# Minibinder design against U6 snRNA phosphodiesterase 1

The target was U6 snRNA phosphodiesterase 1 from Mesangiospermae.

Target sequence: MTCVTISYAVVIPFNARKQLTLVMRRAASLVPDLYAVDADYALSELCKDEQKLEKVLLGREFHVSLGRTVGIQVHQIDSLVAMLRQKFQSQQRYWMEFNKWEHFVNDDSTRSFLSLEVTRTGLPEISKQIHMVDEVYRLHGLPEFYKNPRPHISLAWALGDVSSKLKQATKEIEKFENSINSSKNCNLRCNFSCIVCKVGKKVYDICKIGD

Starting binder sequence: NNSEEDEKRTKALLLRGFRAVKKYHETESDEDLDALRDAARDYGDFFGISPDKALDELFQMYLNSYPAP

The two are predicted to dock like this:
């Protein structure tokens, strides 16, 4: 049995990173046990060194999940990848905004996340992509994504279910952002360009949109 | 108290396991696989499950690093 993830990659635009640095420092002070996503570095340690914070966290590739992480049988891999590629061969670019700080808890409640959610610009387009993945999953006997998907990228995580702390932290972060940025425009905008499927350690490009 | 000590031990075992899974995923080396198996054994000993089951659980919890809803 091999695990499959389907996601698209997001690189945080340079013009958003100054504000995110300030927000990450604030988050680390509000929730002491946060770690940078995909890393074992404590967020508070990274926030002491702006260059390291950039390298380890803000300059990394983030991922928006388009389907459940599932186990599949080896013989299903080629069919899954081929059908995904066919589904997405005519995909067009679109803009998305990561516009809301939110907390999420994974299915087994072993990890809680501090995340930026897409709730407006790009949500209809991402939702269609999730539906397209659901169709391919269904044809392989795999479970569909959640009924009410909430596309997001995660920036930090904590062990266990710390929902009450993270819920309060997102409120404080939003207040903090309003105090340092009088504009209500979201400055974390990304243009959709690619989807990847990871099967174990192998990475398959599903969709790659050129200029 | 015992509940607090169990919680701290659980966090330590999970963090060690997550680090070992990540390292092995990045390197695919035999040394990192051995370290992952050691972490899984300690995890399994604490929770009363076999090392193979513990290894599978650690991989699943690491892969579930992306939130469900």
């Amino acid at each position: 049995m091999t695990c499959v993830t389907i996601s698209y990659a997001v690189v945080i635009p340079f013009n958003a990173r100054k504000q995110l640095t300030l927000v990450m420092r604030r988050a680390a002070s509000l929730v002491p046990d946060l770690y940078a996503v995909d890393a074992d570095y404590a967020l508070s340690e990274l926030c002491k060194d702006e260059q390291k914070l950039e390298k380890v966290l803000l300059g990394r590739e983030f991922h928006v999940s388009l389907g459940r992480t599932v186990g599949i049988q080896v013989h299903q891999i080629d069919s899954l990848v081929a059908m995904l590629r066919q589904k997405f061969q005519s995909q067009q670019r679109y803009w998305m905004e990561f516009n809301k700080w939110e907390h999420f808890v994974n299915d087994d409640s072993t990890r809680s996340f501090l995340s930026l959610e897409v709730t407006r610009t790009g949500l209809p387009e991402i939702s269609k992509q999730i539906h397209m993945v659901d169709e391919v999953y269904r044809l392989h006997g795999l479970p569909e994504f959640y009924k009410n998907p909430r596309p997001h990228i995660s920036l930090a995580w904590a062990l266990g279910d710390v929902s009450s702390k993270l819920k309060q932290a997102t409120k404080e972060i939003e207040k903090f952002e309003n105090s340092i940025n009088s504009s209500k425009n979201c400055n974390l905008r990304c243009n959709f360009s690619c989807i990847v499927c990871k099967v174990g350690k192998k990475v398959y490009d599903i969709c790659k949109i050129g200029d | 108290n015992n509940s607090e000590e169990d919680e701290k031990r659980t966090k330590a075992l999970l963090l060690r396991g997550f680090r070992a899974v990540k390292k092995y995923h990045e390197t695919e080396s035999d040394e990192d696989l051995d370290a992952l198996r050691d972490a899984a054994r300690d995890y399994g000993d604490f929770f009363g499950i076999s090392p193979d089951k513990a290894l599978d659980e650690l991989f699943q919890m690491y892969l579930n690093s992306y939130p469900a809803p």

All structures and outcomes here are computed predictions, and none was measured.

Round 1. Pro67Gln raised predicted affinity. The starting binder could not be placed reliably on the target, but the edited one could. Gln67, in binder helix 3, lay against target Arg68, Thr69 and Asp107 and hydrogen-bonded to the Thr69 backbone. Its own backbone bonded to target Asp107 and Tyr146. Proline lacks a backbone NH, so freeing that group may have helped. This design became the parent sequence.

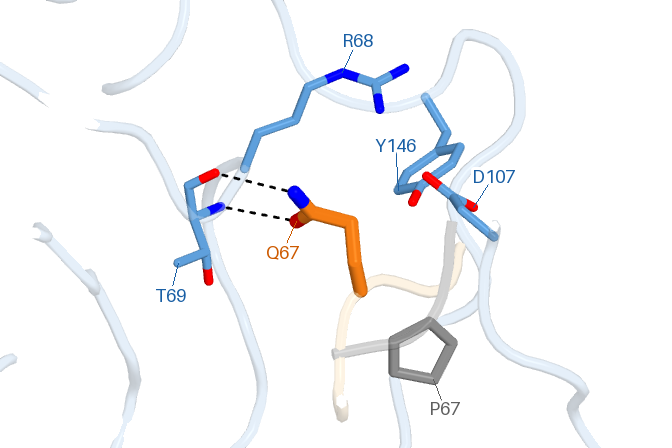
Pro67Gln near target Arg68, Thr69, Asp107 and Tyr146, with the old binder laid onto the new pose, the old side chain gray, the new one orange and target residues blue. In every panel, a dashed line is a polar contact in that particular model; the text follows the consensus of the predictions, so the two can differ.

Round 2. Lys11Ala was predicted to be tolerated. In binder helix 1, Lys11 had formed a salt bridge with target Asp33 and rested against Leu159, which alanine only grazed. The salt bridge seemed dispensable, though a new backbone hydrogen bond from binder Asn64 to target Asn106 may have compensated. The parent sequence was unchanged.

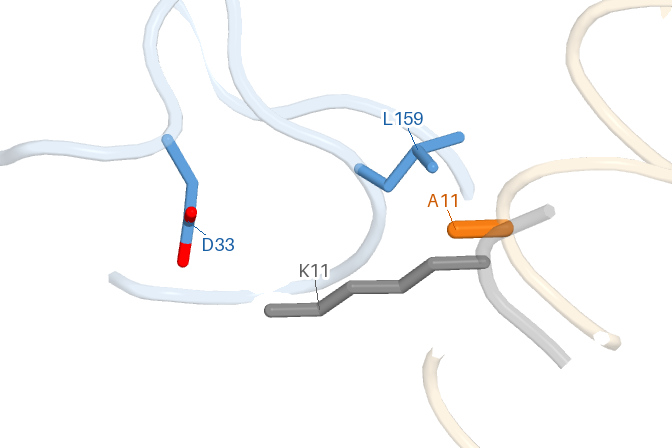
Lys11Ala beside target Asp33 and Leu159.

Round 3. With Gln67Arg, predicted affinity was lower. Arginine kept glutamine's hydrogen bonds but lost contact with target Arg68, possibly through repulsion between like charges. Binder Ser65 also lost its bonds to target Asn106 and Arg111, while binder Asn64 gained bonds to Asn106 and Asp108. Gln67 stayed.

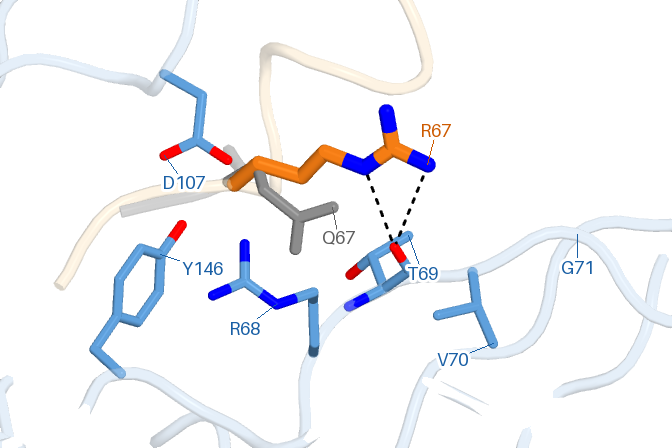
Gln67Arg among target Arg68, Thr69, Asp107 and Tyr146.

Round 4. Thr27Phe left predicted affinity about the same and was not kept. Both side chains in this helix 1 position only brushed target Lys201, so the aromatic ring apparently found little surface to cover.

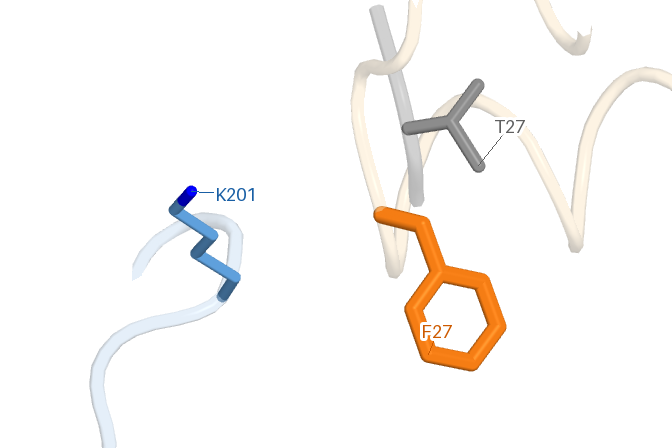
Thr27Phe beside target Lys201.

Round 5. Ala68Ser was predicted to be neutral. Either residue at this helix 3 position hydrogen-bonded to target Tyr146 through its backbone, which needs no particular side chain. The added hydroxyl found no partner on the target, and the parent sequence retained alanine.

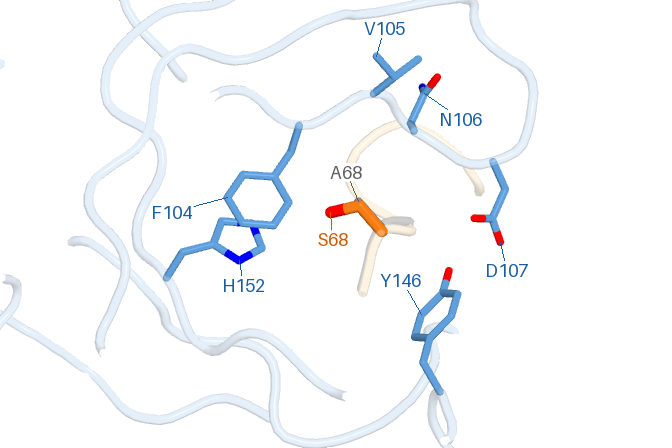
Ala68Ser near target Phe104, Asn106, Tyr146 and His152.

Round 6. Phe18Leu was expected to bind about as well as the parent sequence. In helix 1, the phenylalanine had leaned on target Arg111 and Leu159, whereas the smaller leucine scarcely reached Arg111. Gains elsewhere, including binder His25 against target Cys3, may have offset the loss. Phe18 remained.

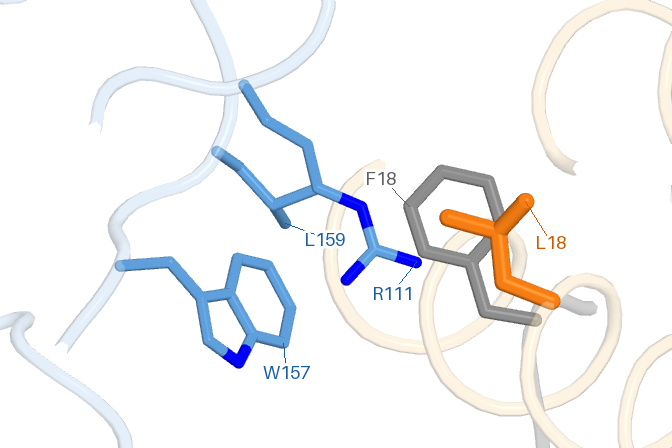
Phe18Leu near target Arg111, Trp157 and Leu159.

Round 7. Leu14Phe was predicted to be damaging and was dropped. The ring still touched target Leu159, as the helix 1 leucine had, but binder Phe18 lost its own contact there. Binder Ser65 also lost its hydrogen bond to target Arg111. The bulkier residue may have disturbed how the helix sat.

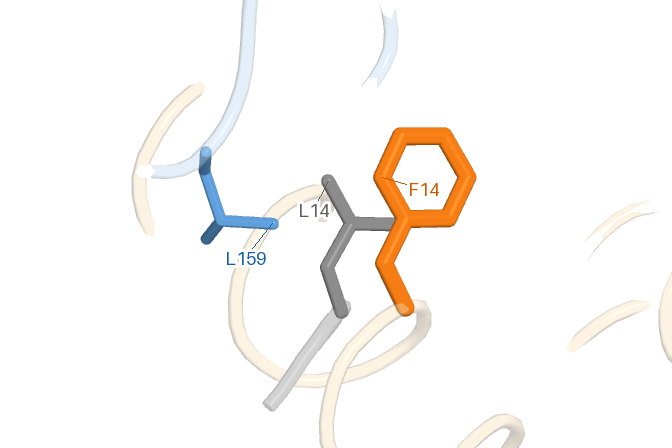
Leu14Phe beside target Leu159.

Round 8. Ser65Tyr gave what was expected to be a weaker binder. Ser65, in helix 3, had hydrogen-bonded to target Arg111 and, through its backbone, to Asn106. With tyrosine there was no dependable model of the complex, perhaps because the site had no room for a ring. Serine was retained.

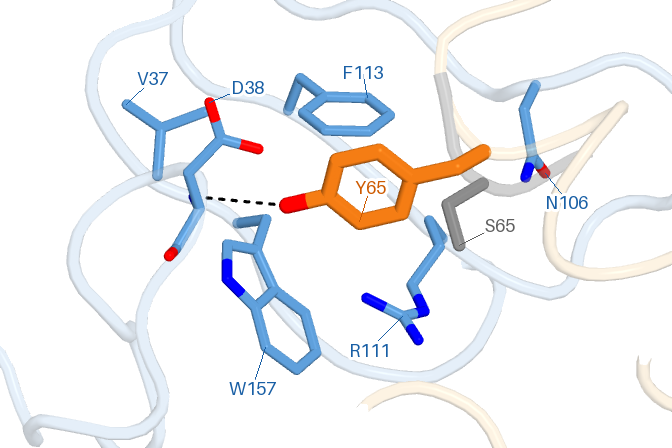
Ser65Tyr among target Asn106, Arg111, Phe113 and Trp157.

Round 9. Leu14Gln lowered predicted affinity and was discarded. The polar glutamine made no lasting contact with the target, and binder Phe18 again came away from target Leu159. Together with round 7, this suggested that the position needed both the greasy character and the shape of leucine.

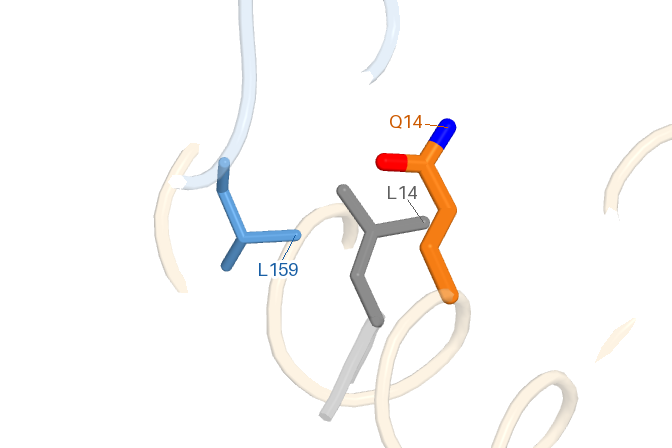
Leu14Gln beside target Leu159.

Round 10. Leu14Gln + Pro69Ser was predicted to be severely damaging. Binder Leu14 had touched target Leu159, while Pro69, in the binder's terminal loop, had lain against target Tyr146 and bonded to His152 through its backbone. The double variant had no reliable placement. Since Leu14Gln alone cost less, the small polar serine probably added to the harm. Neither edit was kept.

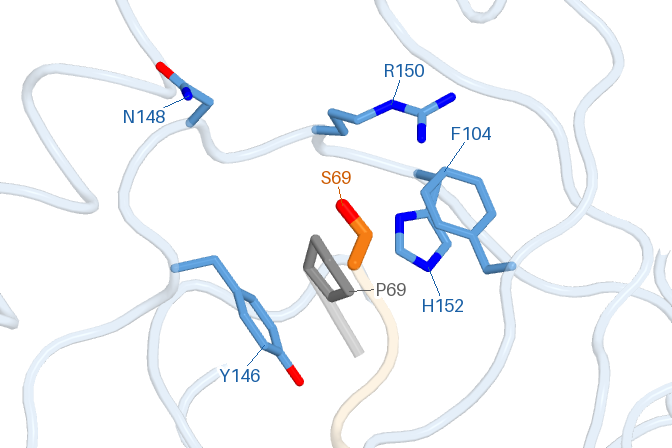
Pro69Ser near target Phe104, Tyr146, Arg150 and His152.

Round 11. Thr27Ser made no appreciable difference to predicted affinity. The faint contact with target Lys201 disappeared. With both a larger and a smaller residue tolerated, binder position 27 appeared to contribute little, and threonine stayed.

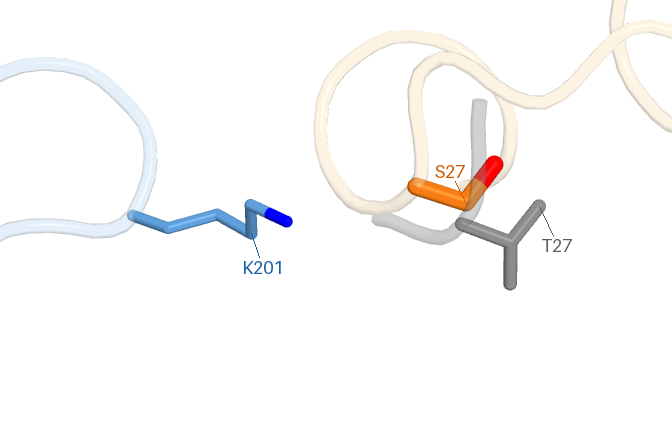
Thr27Ser beside target Lys201.

Round 12. Asn64Asp + Pro69Met was predicted to be advantageous. The binder shifted on the target. In helix 3, Asn64 had only skimmed target Asn106 and Asp108, but Asp64 hydrogen-bonded to Asn106 and to the backbones of Asp107 and Asp108, despite their nearby negative charges. Met69 exchanged proline's contacts with target Tyr146 and His152 for Val37, Asp38 and Phe113, and bonded through its backbone to Ser154. A flexible, nonpolar side chain plausibly suited that largely hydrophobic patch. Neither edit was tested alone, so the credit could not be divided. Both entered the parent sequence.

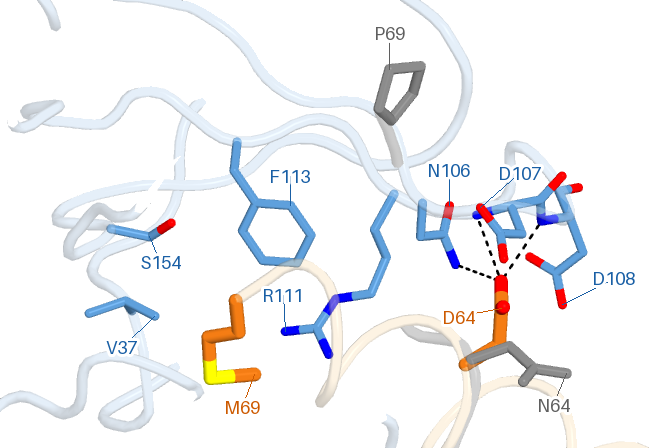
Asn64Asp + Pro69Met near target Val37, Asn106, Asp107, Asp108, Phe113 and Ser154, with the old binder laid onto the new pose.

Round 13. Ala68Phe was expected to make a stronger binder. In the shifted arrangement, alanine had touched target Asn106 and Phe113. Phenylalanine also reached Phe104, Asp107 and Tyr146, and its backbone bonded to Ser154 as well as His152. The ring probably filled an aromatic hollow that a small residue left open. The edit was carried forward, although binder Ser65 lost its bond to target Arg111.

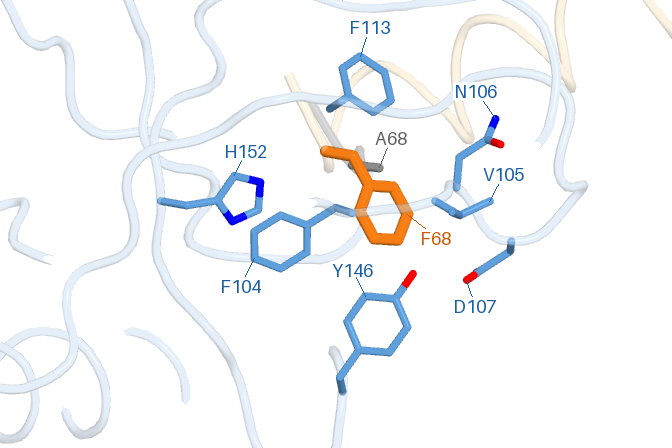
Ala68Phe among target Phe104, Asn106, Phe113, Tyr146 and His152.

Round 14. Predicted affinity was lower with Lys11Arg + Tyr62Met. Arginine touched target Leu159 as lysine had, while methionine in helix 3 gave up tyrosine's marginal contact with target Asp38. Elsewhere, binder Ser65 regained its bond to target Arg111 but left Asn106 and Phe113, and binder Tyr66 lost a backbone bond to target His63. These indirect changes may explain the decline, which could not be assigned to either edit. Both were dropped.

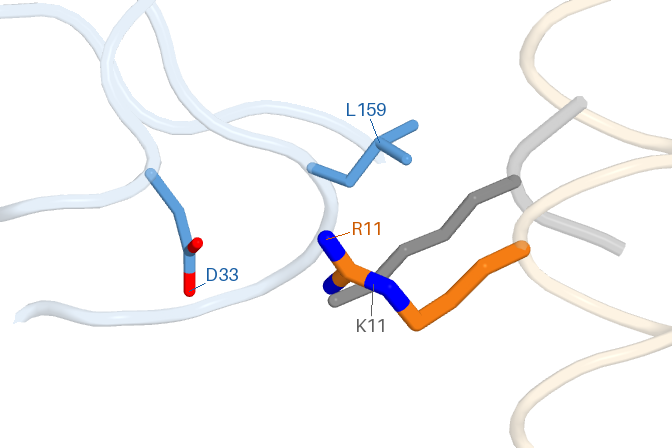
Lys11Arg beside target Asp33 and Leu159.

Round 15. Ser65Lys was expected to be a much weaker binder and was set aside. Serine had nestled among target Asn106, Arg111 and Phe113, and with lysine the binder could no longer be placed with confidence. As with tyrosine, crowding was a likely cause, perhaps worsened here by a positive charge next to Arg111.

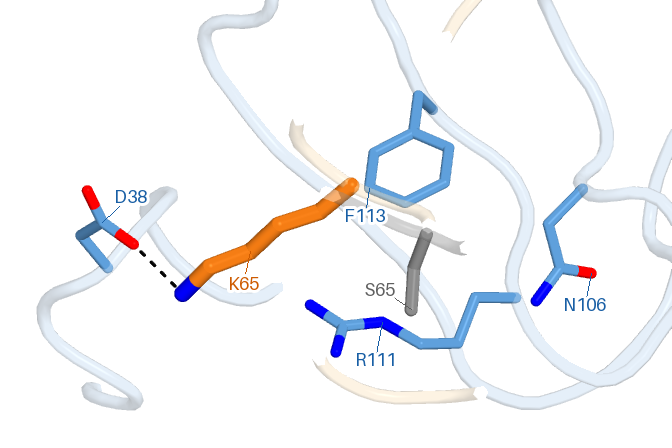
Ser65Lys among target Asp38, Asn106, Arg111 and Phe113.

Round 16. Glu28Asp was predicted to be tolerated but was not adopted. The shorter acid in this binder loop still touched target Lys201 but no longer hydrogen-bonded to its backbone, so that bond seemed to matter little.

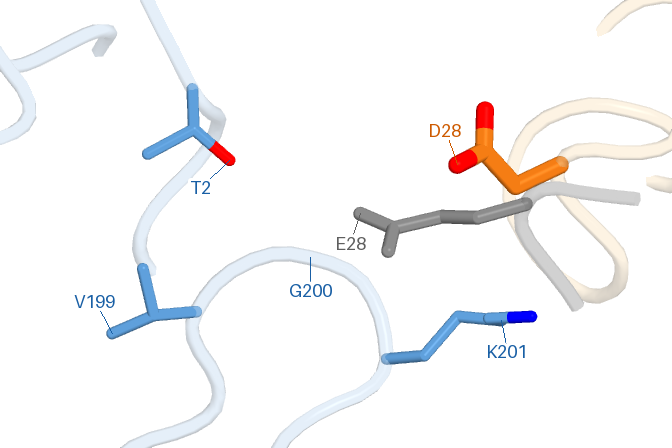
Glu28Asp near target Val199, Gly200 and Lys201.

Round 17. Predicted affinity was far higher with Glu57Ile. The helix 3 glutamate had made no persistent target contact, whereas isoleucine settled against target Asp108 and the binder moved. Binder Leu14 now met target Thr110, Phe18 met Asp38, and Leu15 traded Tyr35 and Trp157 for Leu159. Binder Arg19 lost its salt bridge to target Asp40. Removing a negative charge near an acidic target loop may have allowed a better overall fit. This became the parent sequence.

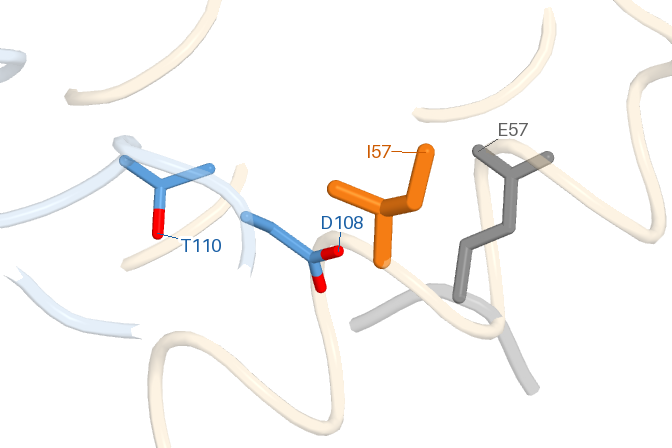
Glu57Ile beside target Asp108 and Thr110.

Round 18. Lys22Ala + Asp64Pro was predicted to be very damaging. Alanine in helix 1 removed the lysine's salt bridges to target Asp38 and Asp40. Proline lost the aspartate's hydrogen bond to target Asn106, only grazed Thr5, and may have distorted helix 3. The binder shifted, and its Ser65 lost a bond to target Arg111. Either edit could have been responsible, and neither was kept.

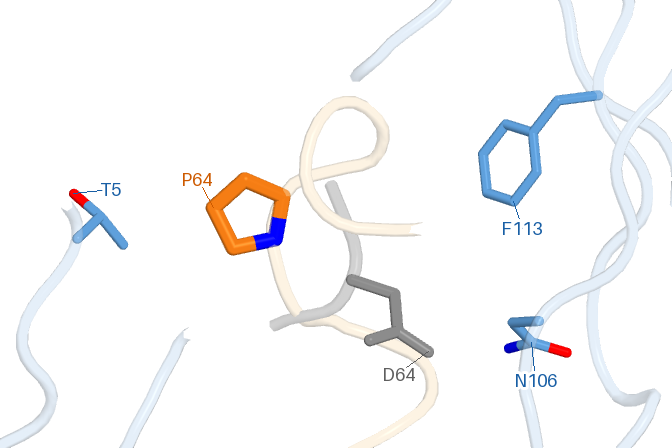
Asp64Pro near target Thr5, Asn106 and Phe113.

The best design was that of round 17, carrying Glu57Ile + Asn64Asp + Pro67Gln + Ala68Phe + Pro69Met. It had a confidently modelled interface and far higher predicted affinity than the start.

Final binder sequence: NNSEEDEKRTKALLLRGFRAVKKYHETESDEDLDALRDAARDYGDFFGISPDKALDILFQMYLDSYQFM

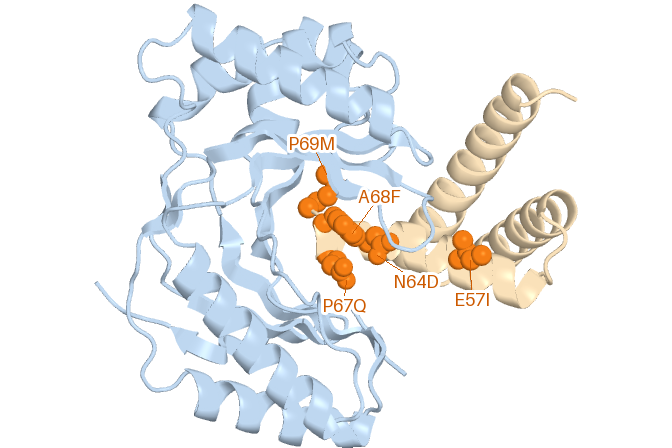
The final complex, with the target pale blue, the binder pale orange and side chains that differ from the start as orange spheres.

The predictions favored an interface built around the binder's C-terminal end. Position 68 did best with an aromatic ring against target Phe104, Asn106 and Phe113, and position 67 with a neutral glutamine bonding to target Thr69 and Tyr146. Position 65 called for a small residue, with serine bonding to target Arg111. Asp64, bonding to target Asn106, and nonpolar Met69, against target Val37, Phe113 and Trp157, were favored as a pair. Further up helix 3, position 57 preferred isoleucine to an acid beside target Asp108.

In helix 1, the predictions favored leucine at 14, finally against target Thr110. Binder Leu15 covered target Leu159, Phe18 lay against target Arg111 and Trp157, and Lys22 paired with target Asp38 and Asp40, though the individual need for these three was not established. Binder positions 27 and 28 tolerated the edits tried, as did 11 with alanine and 18 with leucine.

The predictions argued against large side chains at binder position 65, proline or arginine at 67, aromatic or polar replacements at 14, and probably serine at 69. They also disfavored the pairs Lys11Arg + Tyr62Met and, more strongly, Lys22Ala + Asp64Pro.